Designing a nanobody against an SMI1/KNR4 family protein

The target, an SMI1/KNR4 family protein from Bacillales: MRGKKFPRELKQFYNEIGYGFVCKSIESRFNRIMGPGSVLDFINGEDIYLDDIRLDHYTDENELVFYEVSELSCLVMNLDEEDTDGCCPIYYEGDLIANSLEDFLRKMNRNPNYYLKK

The starting nanobody: EVQLVESGGGVVQPGGSLRLSCAASGSLSGFNILAWYRQAPGKQRELVALIFSSGRTYSADSVKGRFTISRVNAKDTVYLQMNSLRPEDTALYYCYMERGGDSGLGFYWGQGTLVTVSS

Predicted starting complex, target first:
């Protein structure tokens, strides 16, 4: 679990853009791109995720929880399906919702300047 | 737009039972996560019970063993069976649903149904 490799697109996203909340003024845990530390804490069931009810549901080692949808659910990247550009498909409860992180963000925001939203 | 309609609330004596129902105005096909929340006067809203698309359920410690969430797929309806009701179960009960799909993520709340347990 420790040393788990982030997909290249996600790693680039962390390095070039960051992480955090996607929505303008919503509850603090909704629609959040988790930082690398939070991703690892979720994998390990540590810190704020200790006793989190989602831990027993998101148990597939081939999937990486990277996004908190709500207090009840998360999005995952399928690490087995990383393409040659370093992009992983994104699933919500088994349903494919995006082919990459970029695809997901464009669908959710429709605005490439999502960090500038008021 | 999908609207959620709760029913089954009312006034009941301690120790009694109620069954809450939640139906969507449209198809429930594709809803992945279904839950009941409640909010008592002057308190914060709290999760009561949850059912995942896999069928796995969760119930809050305060209601474990007394409340059971279920889904009837043929009717696209979620139920909350409430047994051994106590005065502290008095609250406005809300149905909540999430779904994903080609149009993104959807989050849906009902208007609530009132449960009063009179001592």
């Amino acid at each position: 679990m420790r040393g788990k490799k982030f997909p290249r697109e996600l790693k680039q996203f962390y390095n070039e853009i960051g992480y955090g909340f996607v929505c303008k003024s919503i509850e603090s845990r909704f629609n959040r791109i988790m930082g690398p530390g939070s991703v690892l804490d979720f994998i390990n069931g540590e810190d704020i995720y200790l006793d989190d009810i989602r831990l027993d549901h998101y148990t597939d080692e081939n999937e990486l929880v990277f996004y908190e949808v709500s207090e009840l659910s998360c999005l995952v990247m399928n690490l087995d399906e990383e393409d040659t550009d370093g992009c992983c498909p994104i699933y919500y409860e088994g349903d494919l919702i995006a082919n990459s992180l970029e695809d997901f963000l464009r669908k959710m925001n429709r605005n490439p300047n999502y960090y500038l939203k008021k | 737009e999908v609207q959620l309609v709760e029913s089954g609330g009312g006034v009941v004596q301690p120790g009694g039972s109620l069954r809450l129902s939640c139906a969507a105005s449209g198809s429930l096909s594709g809803f992945n996560i279904l839950a009941w929340y409640r909010q008592a006067p002057g308190k914060q809203r709290e999760l009561v019970a949850l059912i995942f698309s896999s069928g796995r359920t969760y119930s809050a410690d305060s209601v474990k063993g007394r409340f059971t969430i279920s889904r009837v797929n043929a009717k696209d309806t979620v139920y909350l069976q409430m047994n051994s009701l106590r005065p502290e179960d008095t609250a406005l009960y809300y149905c909540y649903m999430e779904r994903g799909g080609d149009s993104g993520l959807g989050f849906y709340w009902g208007q609530g149904t009132l449960v009063t347990v009179s001592s």

The binder initially surrounds the target's Leu72 and touches nearby Glu71, helical Ile53 and His57, and Ser70, Ser73, Tyr92 and Glu93. Numbering runs sequentially along each chain rather than following an antibody scheme, and all substitutions are in the binder. Every structure and binding outcome here is computed, not measured.

1. What happens with glycine 30 to tyrosine in CDR1 and leucine 50 to valine in CDR2? The pair is predicted to be tolerated, and the starting design remains the running best. Neither residue at position 30 makes steady contact, and the shorter valine only grazes target Leu72. The pose shifts, bringing binder Tyr37 against that leucine and binder Leu105 against target Tyr115, perhaps in compensation.

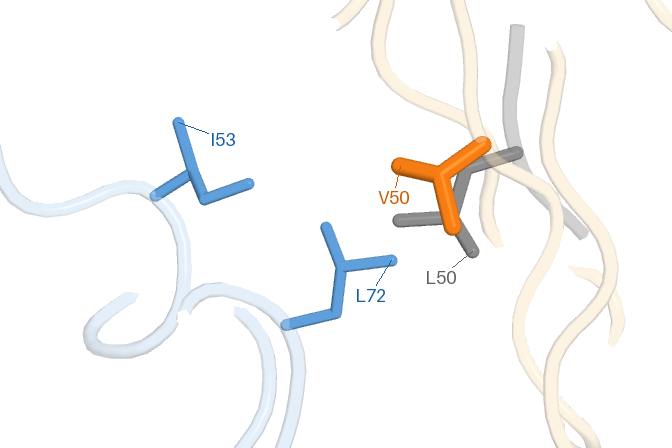
Leucine 50 to valine near target Ile53 and Leu72, with the old side chain gray, the new one orange and target residues blue. Throughout, dashed lines are the polar contacts of just the one model drawn; a bond that most other predictions lack is treated as absent in the text.

2. How does leucine 50 to valine fare alongside arginine 99 to glycine in CDR3? This candidate is superior by the score and becomes the running best. In a shifted pose, Val50 keeps the packing on target Leu72. Arg99 had no steady partner, and removing its side chain may let CDR3 settle closer: binder Gly100 now forms a backbone hydrogen bond with target Leu116, and binder Phe107 meets target Arg29.

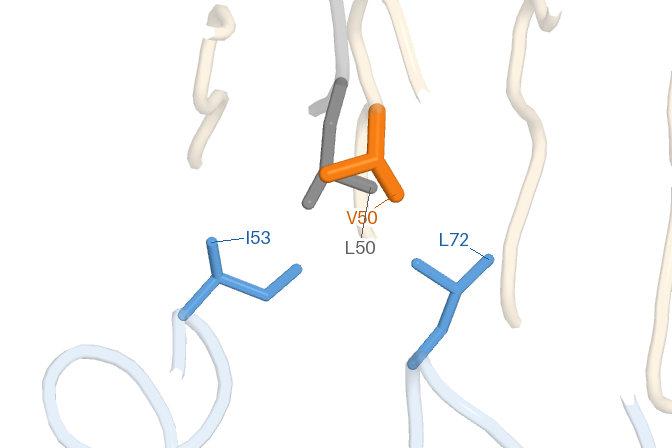
Leucine 50 to valine, with target Ile53 and Leu72.

3. What follows from asparagine 32 to arginine in CDR1 and phenylalanine 52 to tyrosine in CDR2? Together they are predicted to be advantageous, and both carry forward. Position 32 still lies against target Tyr92 and Glu93, but trades a hydrogen bond to Lys118 for a salt bridge with Asp95. Tyr52 keeps the ring contact with target His57 and adds a hydrogen bond to the Leu72 backbone. Either new polar link could contribute.

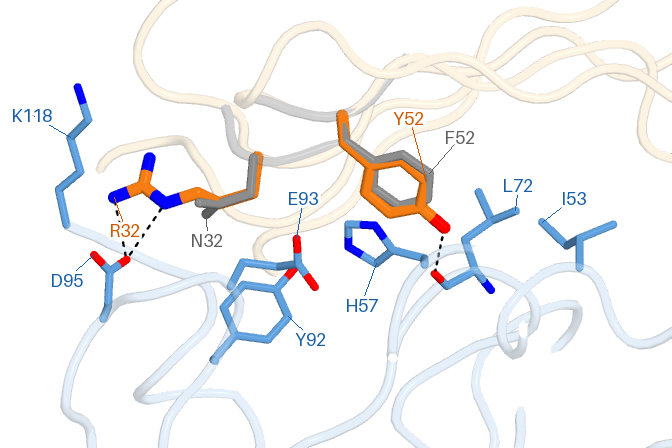
Asparagine 32 to arginine and phenylalanine 52 to tyrosine, with target His57, Leu72, Glu93 and Asp95.

4. Do arginine 32 to tyrosine and, in CDR3, phenylalanine 107 to asparagine change the prediction? They are predicted to be tolerated, leaving the running best in place. Tyr32 replaces the salt bridge to target Asp95 with a hydrogen bond, while Asn107 keeps the contact with target Arg29 and adds a hydrogen bond. Both partners stay engaged, which may explain the even result.

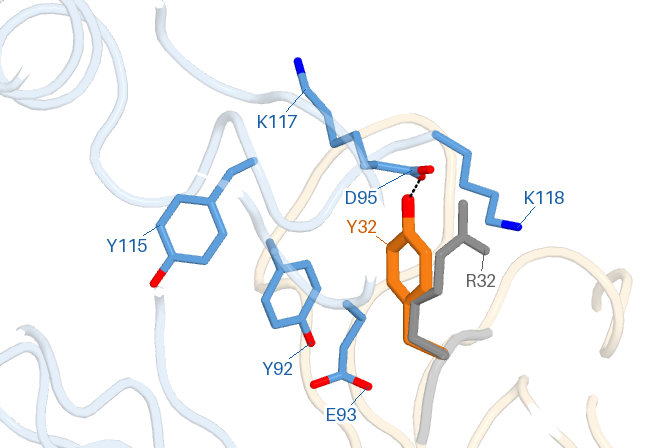
Arginine 32 to tyrosine, with target Tyr92, Glu93, Asp95 and Lys118.

5. What about tyrosine 96 to serine and glycine 99 to proline, both in CDR3? The pair is predicted to be severely damaging. Serine gives up the ring's contact with target Leu72. Proline presses against target Leu116, but the backbone hydrogen bonds from binder Gly100 and Gly101 to target Leu116 and Lys118 disappear, possibly because its rigid ring constrains the loop.

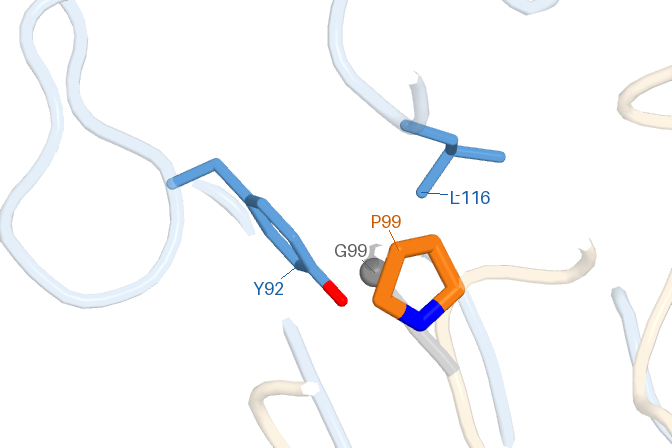
Glycine 99 to proline, with target Tyr92 and Leu116.

6. Where do glutamate 98 to tryptophan and glycine 104 to tyrosine leave CDR3? The candidate is far inferior by the score. Glu98 hydrogen-bonded to target Ser70, Ser73 and Tyr92; tryptophan touches a broad patch but keeps only the Tyr92 bond. Position 104 also loses its backbone bond to target Lys117. Bulk seems a poor replacement for well-placed polar groups here.

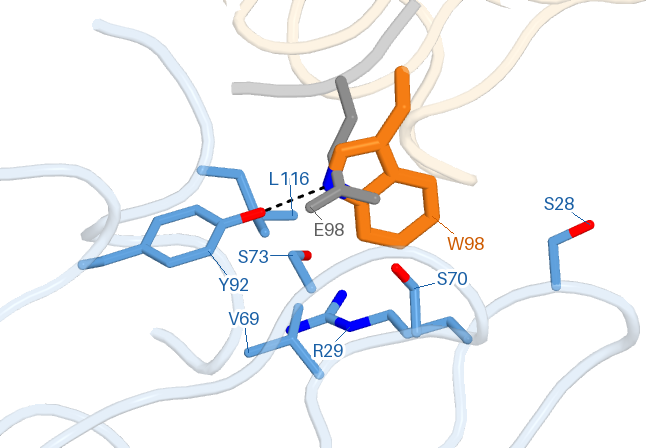
Glutamate 98 to tryptophan, with target Arg29, Ser70, Ser73 and Tyr92.

7. What comes of tyrosine 58 to phenylalanine in CDR2 and serine 103 to aspartate in CDR3? They are predicted to be advantageous and join the running best. Phe58 forfeits a hydrogen bond to the backbone of target Asp56, but lies along the helix at Ile53, Asp56 and His57. Asp103 has no steady contact, where serine brushed target Lys117. Binder Arg32 gains bonds to the backbone of target Leu116 and Lys117, and binder Arg56 to that of His57, so the benefit may be partly indirect.

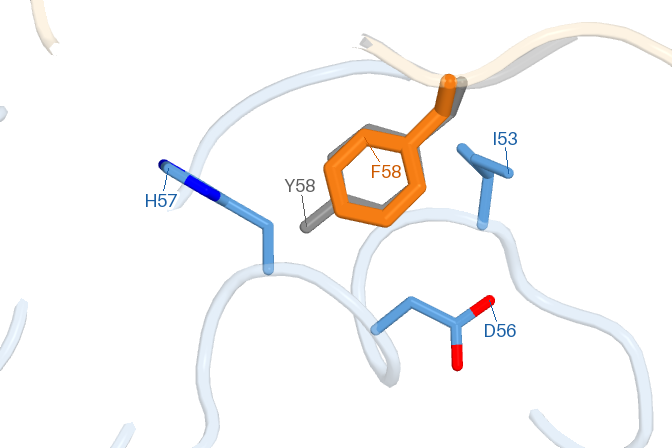
Tyrosine 58 to phenylalanine, with target Ile53, Asp56 and His57.

8. How do tyrosine 52 to phenylalanine and glutamate 98 to leucine fare? By the score they are far inferior, and no reliable pose emerges. New contacts therefore cannot be read, but neither side chain could keep its predecessor's hydrogen bonds: to the target Leu72 backbone from position 52, or to target Ser70, Ser73 and Tyr92 from position 98.

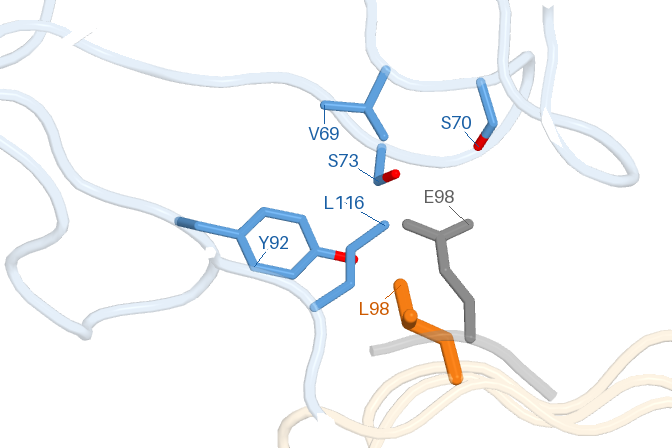
Glutamate 98 to leucine, with target Ser70, Ser73 and Tyr92.

9. What is the effect of glutamate 98 to isoleucine with phenylalanine 107 to glycine? The combination is predicted to be highly damaging. Isoleucine only skims the target, probably leaving the hydroxyls of target Ser70, Ser73 and Tyr92 without their partner. Glycine abandons the ring's packing on target Ile26 and Arg29, so two parts of CDR3 lose contact at once.

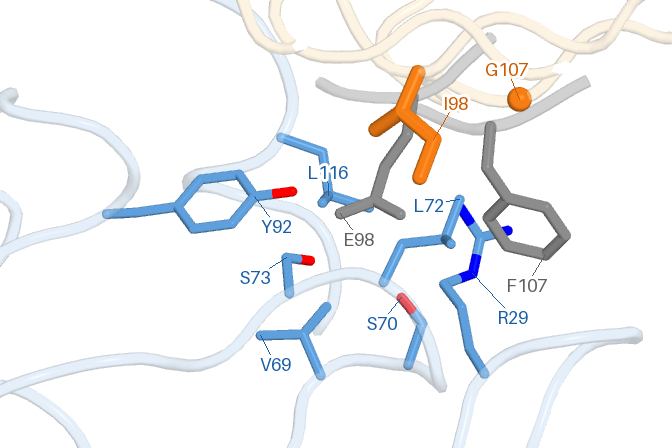
Glutamate 98 to isoleucine and phenylalanine 107 to glycine, with target Arg29, Ser70, Ser73 and Tyr92.

10. What do alanine 35 to phenylalanine in CDR1 and phenylalanine 58 to arginine do? They give a far inferior candidate by the score. Phe35 reaches target Leu72, which alanine hardly touched, but binder Tyr96 loses its contact there, suggesting crowding. Arg58 forms a salt bridge with target Asp56 while giving up the packing on His57. The new contacts apparently do not repay the losses.

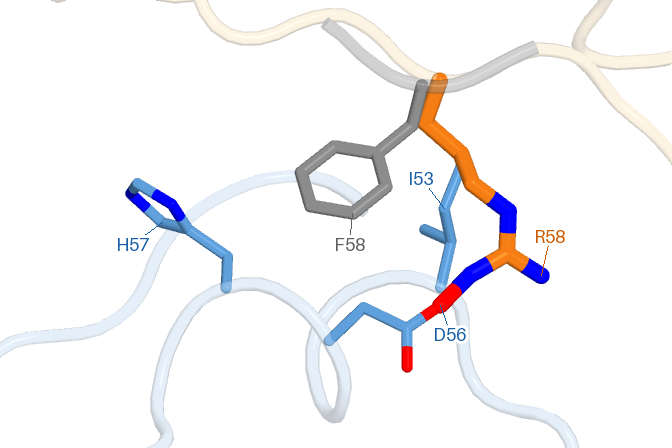
Phenylalanine 58 to arginine, with target Ile53, Asp56 and His57.

11. And arginine 32 to glutamate with tyrosine 52 to phenylalanine? These are predicted to be damaging. Glu32 pairs with target Lys118, but puts a negative charge beside Asp95 and loses arginine's bonds to the target backbone. Phe52 stays on target His57 without the bond to Leu72. This milder setback hints that leucine at position 98 drove much of the loss in candidate 8.

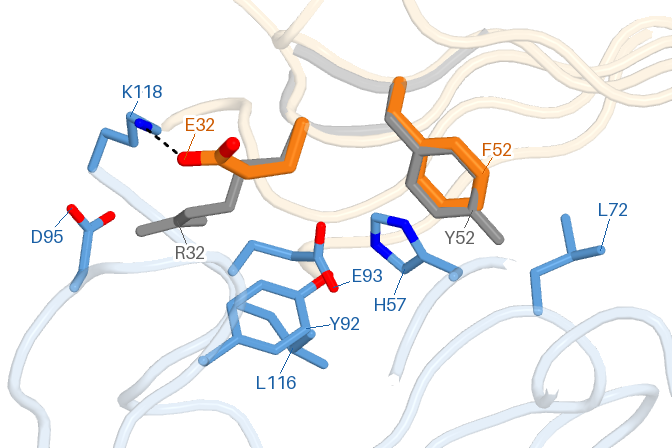
Arginine 32 to glutamate and tyrosine 52 to phenylalanine, with target His57, Leu72, Asp95 and Lys118.

12. What results from tyrosine 52 to lysine and glycine 99 to isoleucine? The score places this candidate far below the running best. Lysine bonds to target His57 and forms a salt bridge with Glu93, but loses the Leu72 backbone bond, and binder Arg32 and Ile33 stop packing on Glu93. Ile99, like glycine, hardly touches target Leu116. The contacts do not fully explain so large a drop.

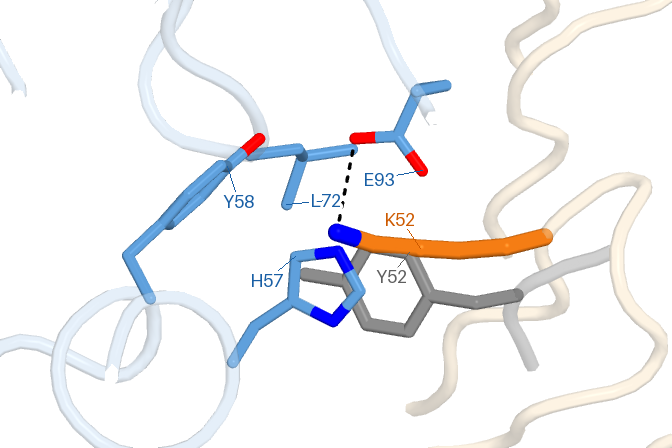
Tyrosine 52 to lysine, with target His57, Leu72 and Glu93.

13. How does the design respond to arginine 32 to glycine and glutamate 98 to glutamine? The pair is predicted to be severely damaging. Glutamine preserves the hydrogen bonds to target Ser70, Ser73 and Tyr92, whereas glycine loses nearly everything arginine did, including the salt bridge to target Asp95. That points toward position 32, though the lost charge at 98 may matter too.

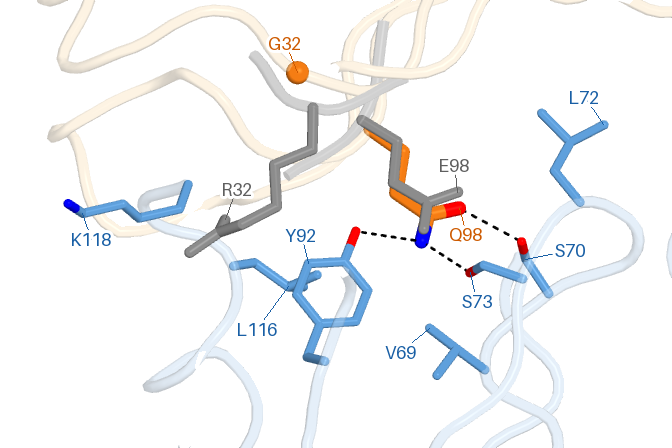
Glutamate 98 to glutamine and arginine 32 to glycine, with target Ser70, Ser73, Tyr92 and Lys118.

14. What happens with arginine 56 to lysine in CDR2 and glutamate 98 to aspartate? Both charges are kept, yet the candidate is inferior by the score. At position 56, the hydrogen bond moves from the backbone of target His57 to that of Asp56. Asp98 pairs with target Arg29 instead of the serine and tyrosine hydroxyls, suggesting that reach matters at this position.

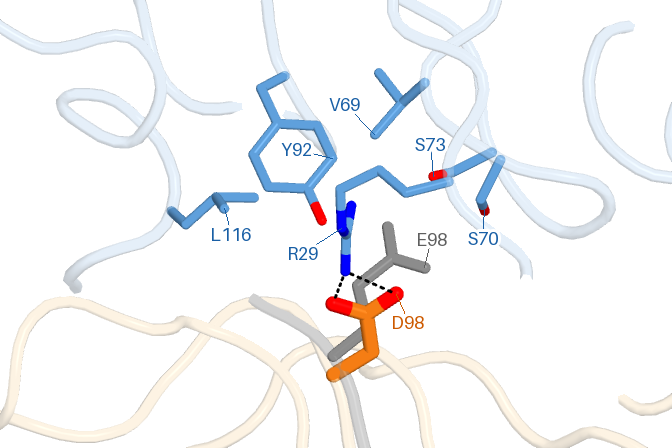
Glutamate 98 to aspartate, with target Arg29, Ser70, Ser73 and Tyr92.

15. What if arginine 56 to lysine comes with glycine 106 to alanine in CDR3? This is predicted to be damaging. Lys56 loses the bond to target His57 and finds no steady replacement. Alanine's methyl group turns a light touch on target Leu116 into packing, but binder Arg32 loses its bonds to the target backbone there, perhaps through a small local displacement.

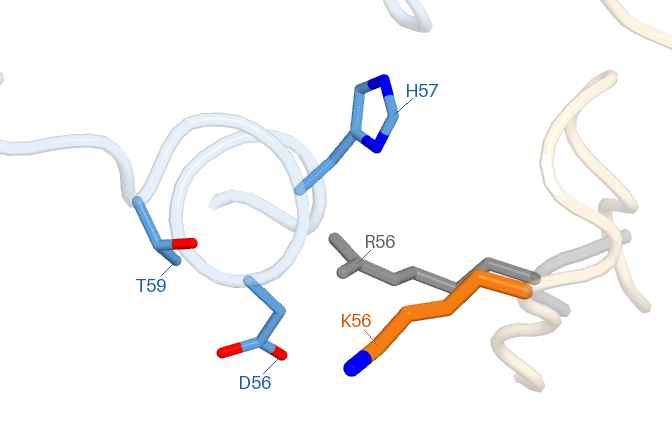
Arginine 56 to lysine, with target Asp56, His57 and Thr59.

16. How do arginine 32 to tryptophan and phenylalanine 107 to tyrosine compare with the running best? They are inferior by the score. Tyr107 covers target Ile26 and Arg29 just as phenylalanine did. Trp32 packs widely and keeps the backbone bond to target Leu116, but loses the Lys117 bond and the Asp95 salt bridge. Since tyrosine was tolerated here in another pairing, the missing charge may not be the whole explanation.

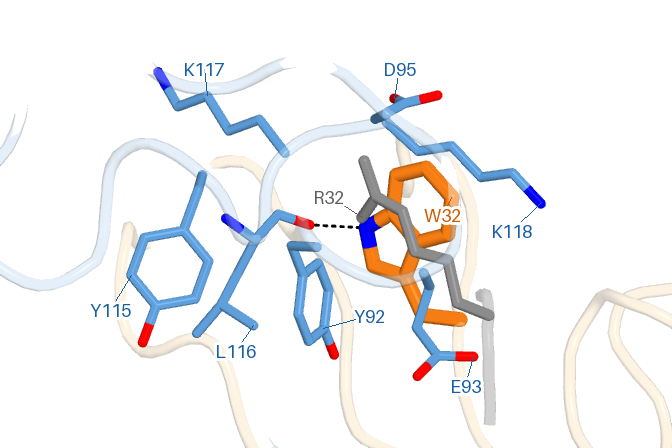
Arginine 32 to tryptophan, with target Tyr92, Asp95, Leu116 and Lys117.

17. What follows from arginine 56 to isoleucine and glycine 99 to leucine? They are predicted to be highly damaging. Ile56 merely brushes target His57, unable to make arginine's hydrogen bond. Leu99 adds no firm contact, and binder Arg32 lets go of the backbone of target Leu116 and Lys117. Proline, isoleucine and leucine at position 99 all accompany large losses, suggesting a need for glycine's small size or flexibility.

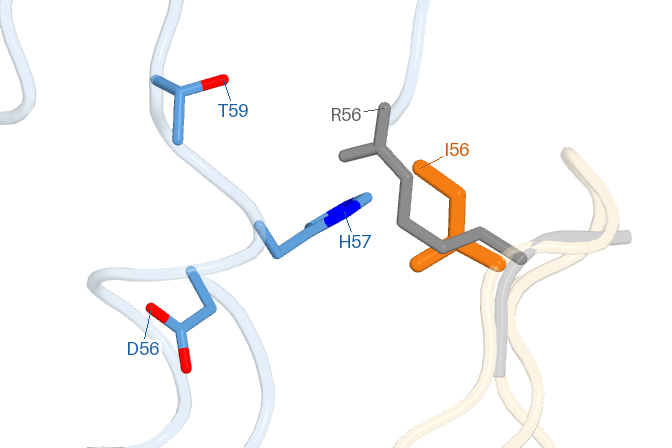
Arginine 56 to isoleucine, with target Asp56, His57 and Thr59.

Candidate 7 is the overall best, far superior to the start by the score, with a confidently predicted interface. It carries Arg32, Val50, Tyr52, Phe58, Gly99 and Asp103.

Its sequence: EVQLVESGGGVVQPGGSLRLSCAASGSLSGFRILAWYRQAPGKQRELVAVIYSSGRTFSADSVKGRFTISRVNAKDTVYLQMNSLRPEDTALYYCYMEGGGDDGLGFYWGQGTLVTVSS

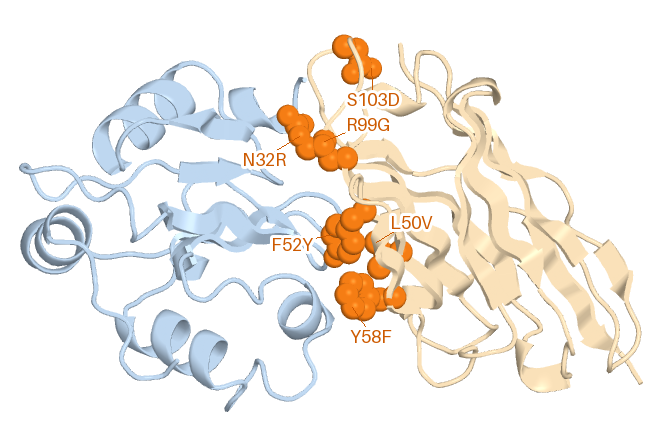
The final complex, with the target pale blue, the binder pale orange and side chains that differ from the start as orange spheres.

Because substitutions came in pairs, preferences at single positions remain inferences. The predictions favor a nonpolar surround for target Leu72, supplied by binder Ile33, Leu47, Val50 and Tyr96, with a small residue at 35. They favor glutamate at binder position 98, long and polar enough to reach target Ser70, Ser73 and Tyr92. Arginine suits position 32, linking target Asp95 to the backbone of Leu116 and Lys117, though tyrosine may also serve.

Around the target's His57, the favored binder residues are Tyr52, whose hydroxyl can reach the Leu72 backbone, hydrogen-bonding Arg56 and aromatic Phe58. In CDR3, glycine at 99 appears to help the backbone meet target Leu116, while position 107 favors a side chain that engages target Arg29.

The predictions argue against nonpolar or shortened residues at 98, bulk or rigidity at 99, glycine or an acid at 32, and trading the rings at 52 and 58 for salt bridges.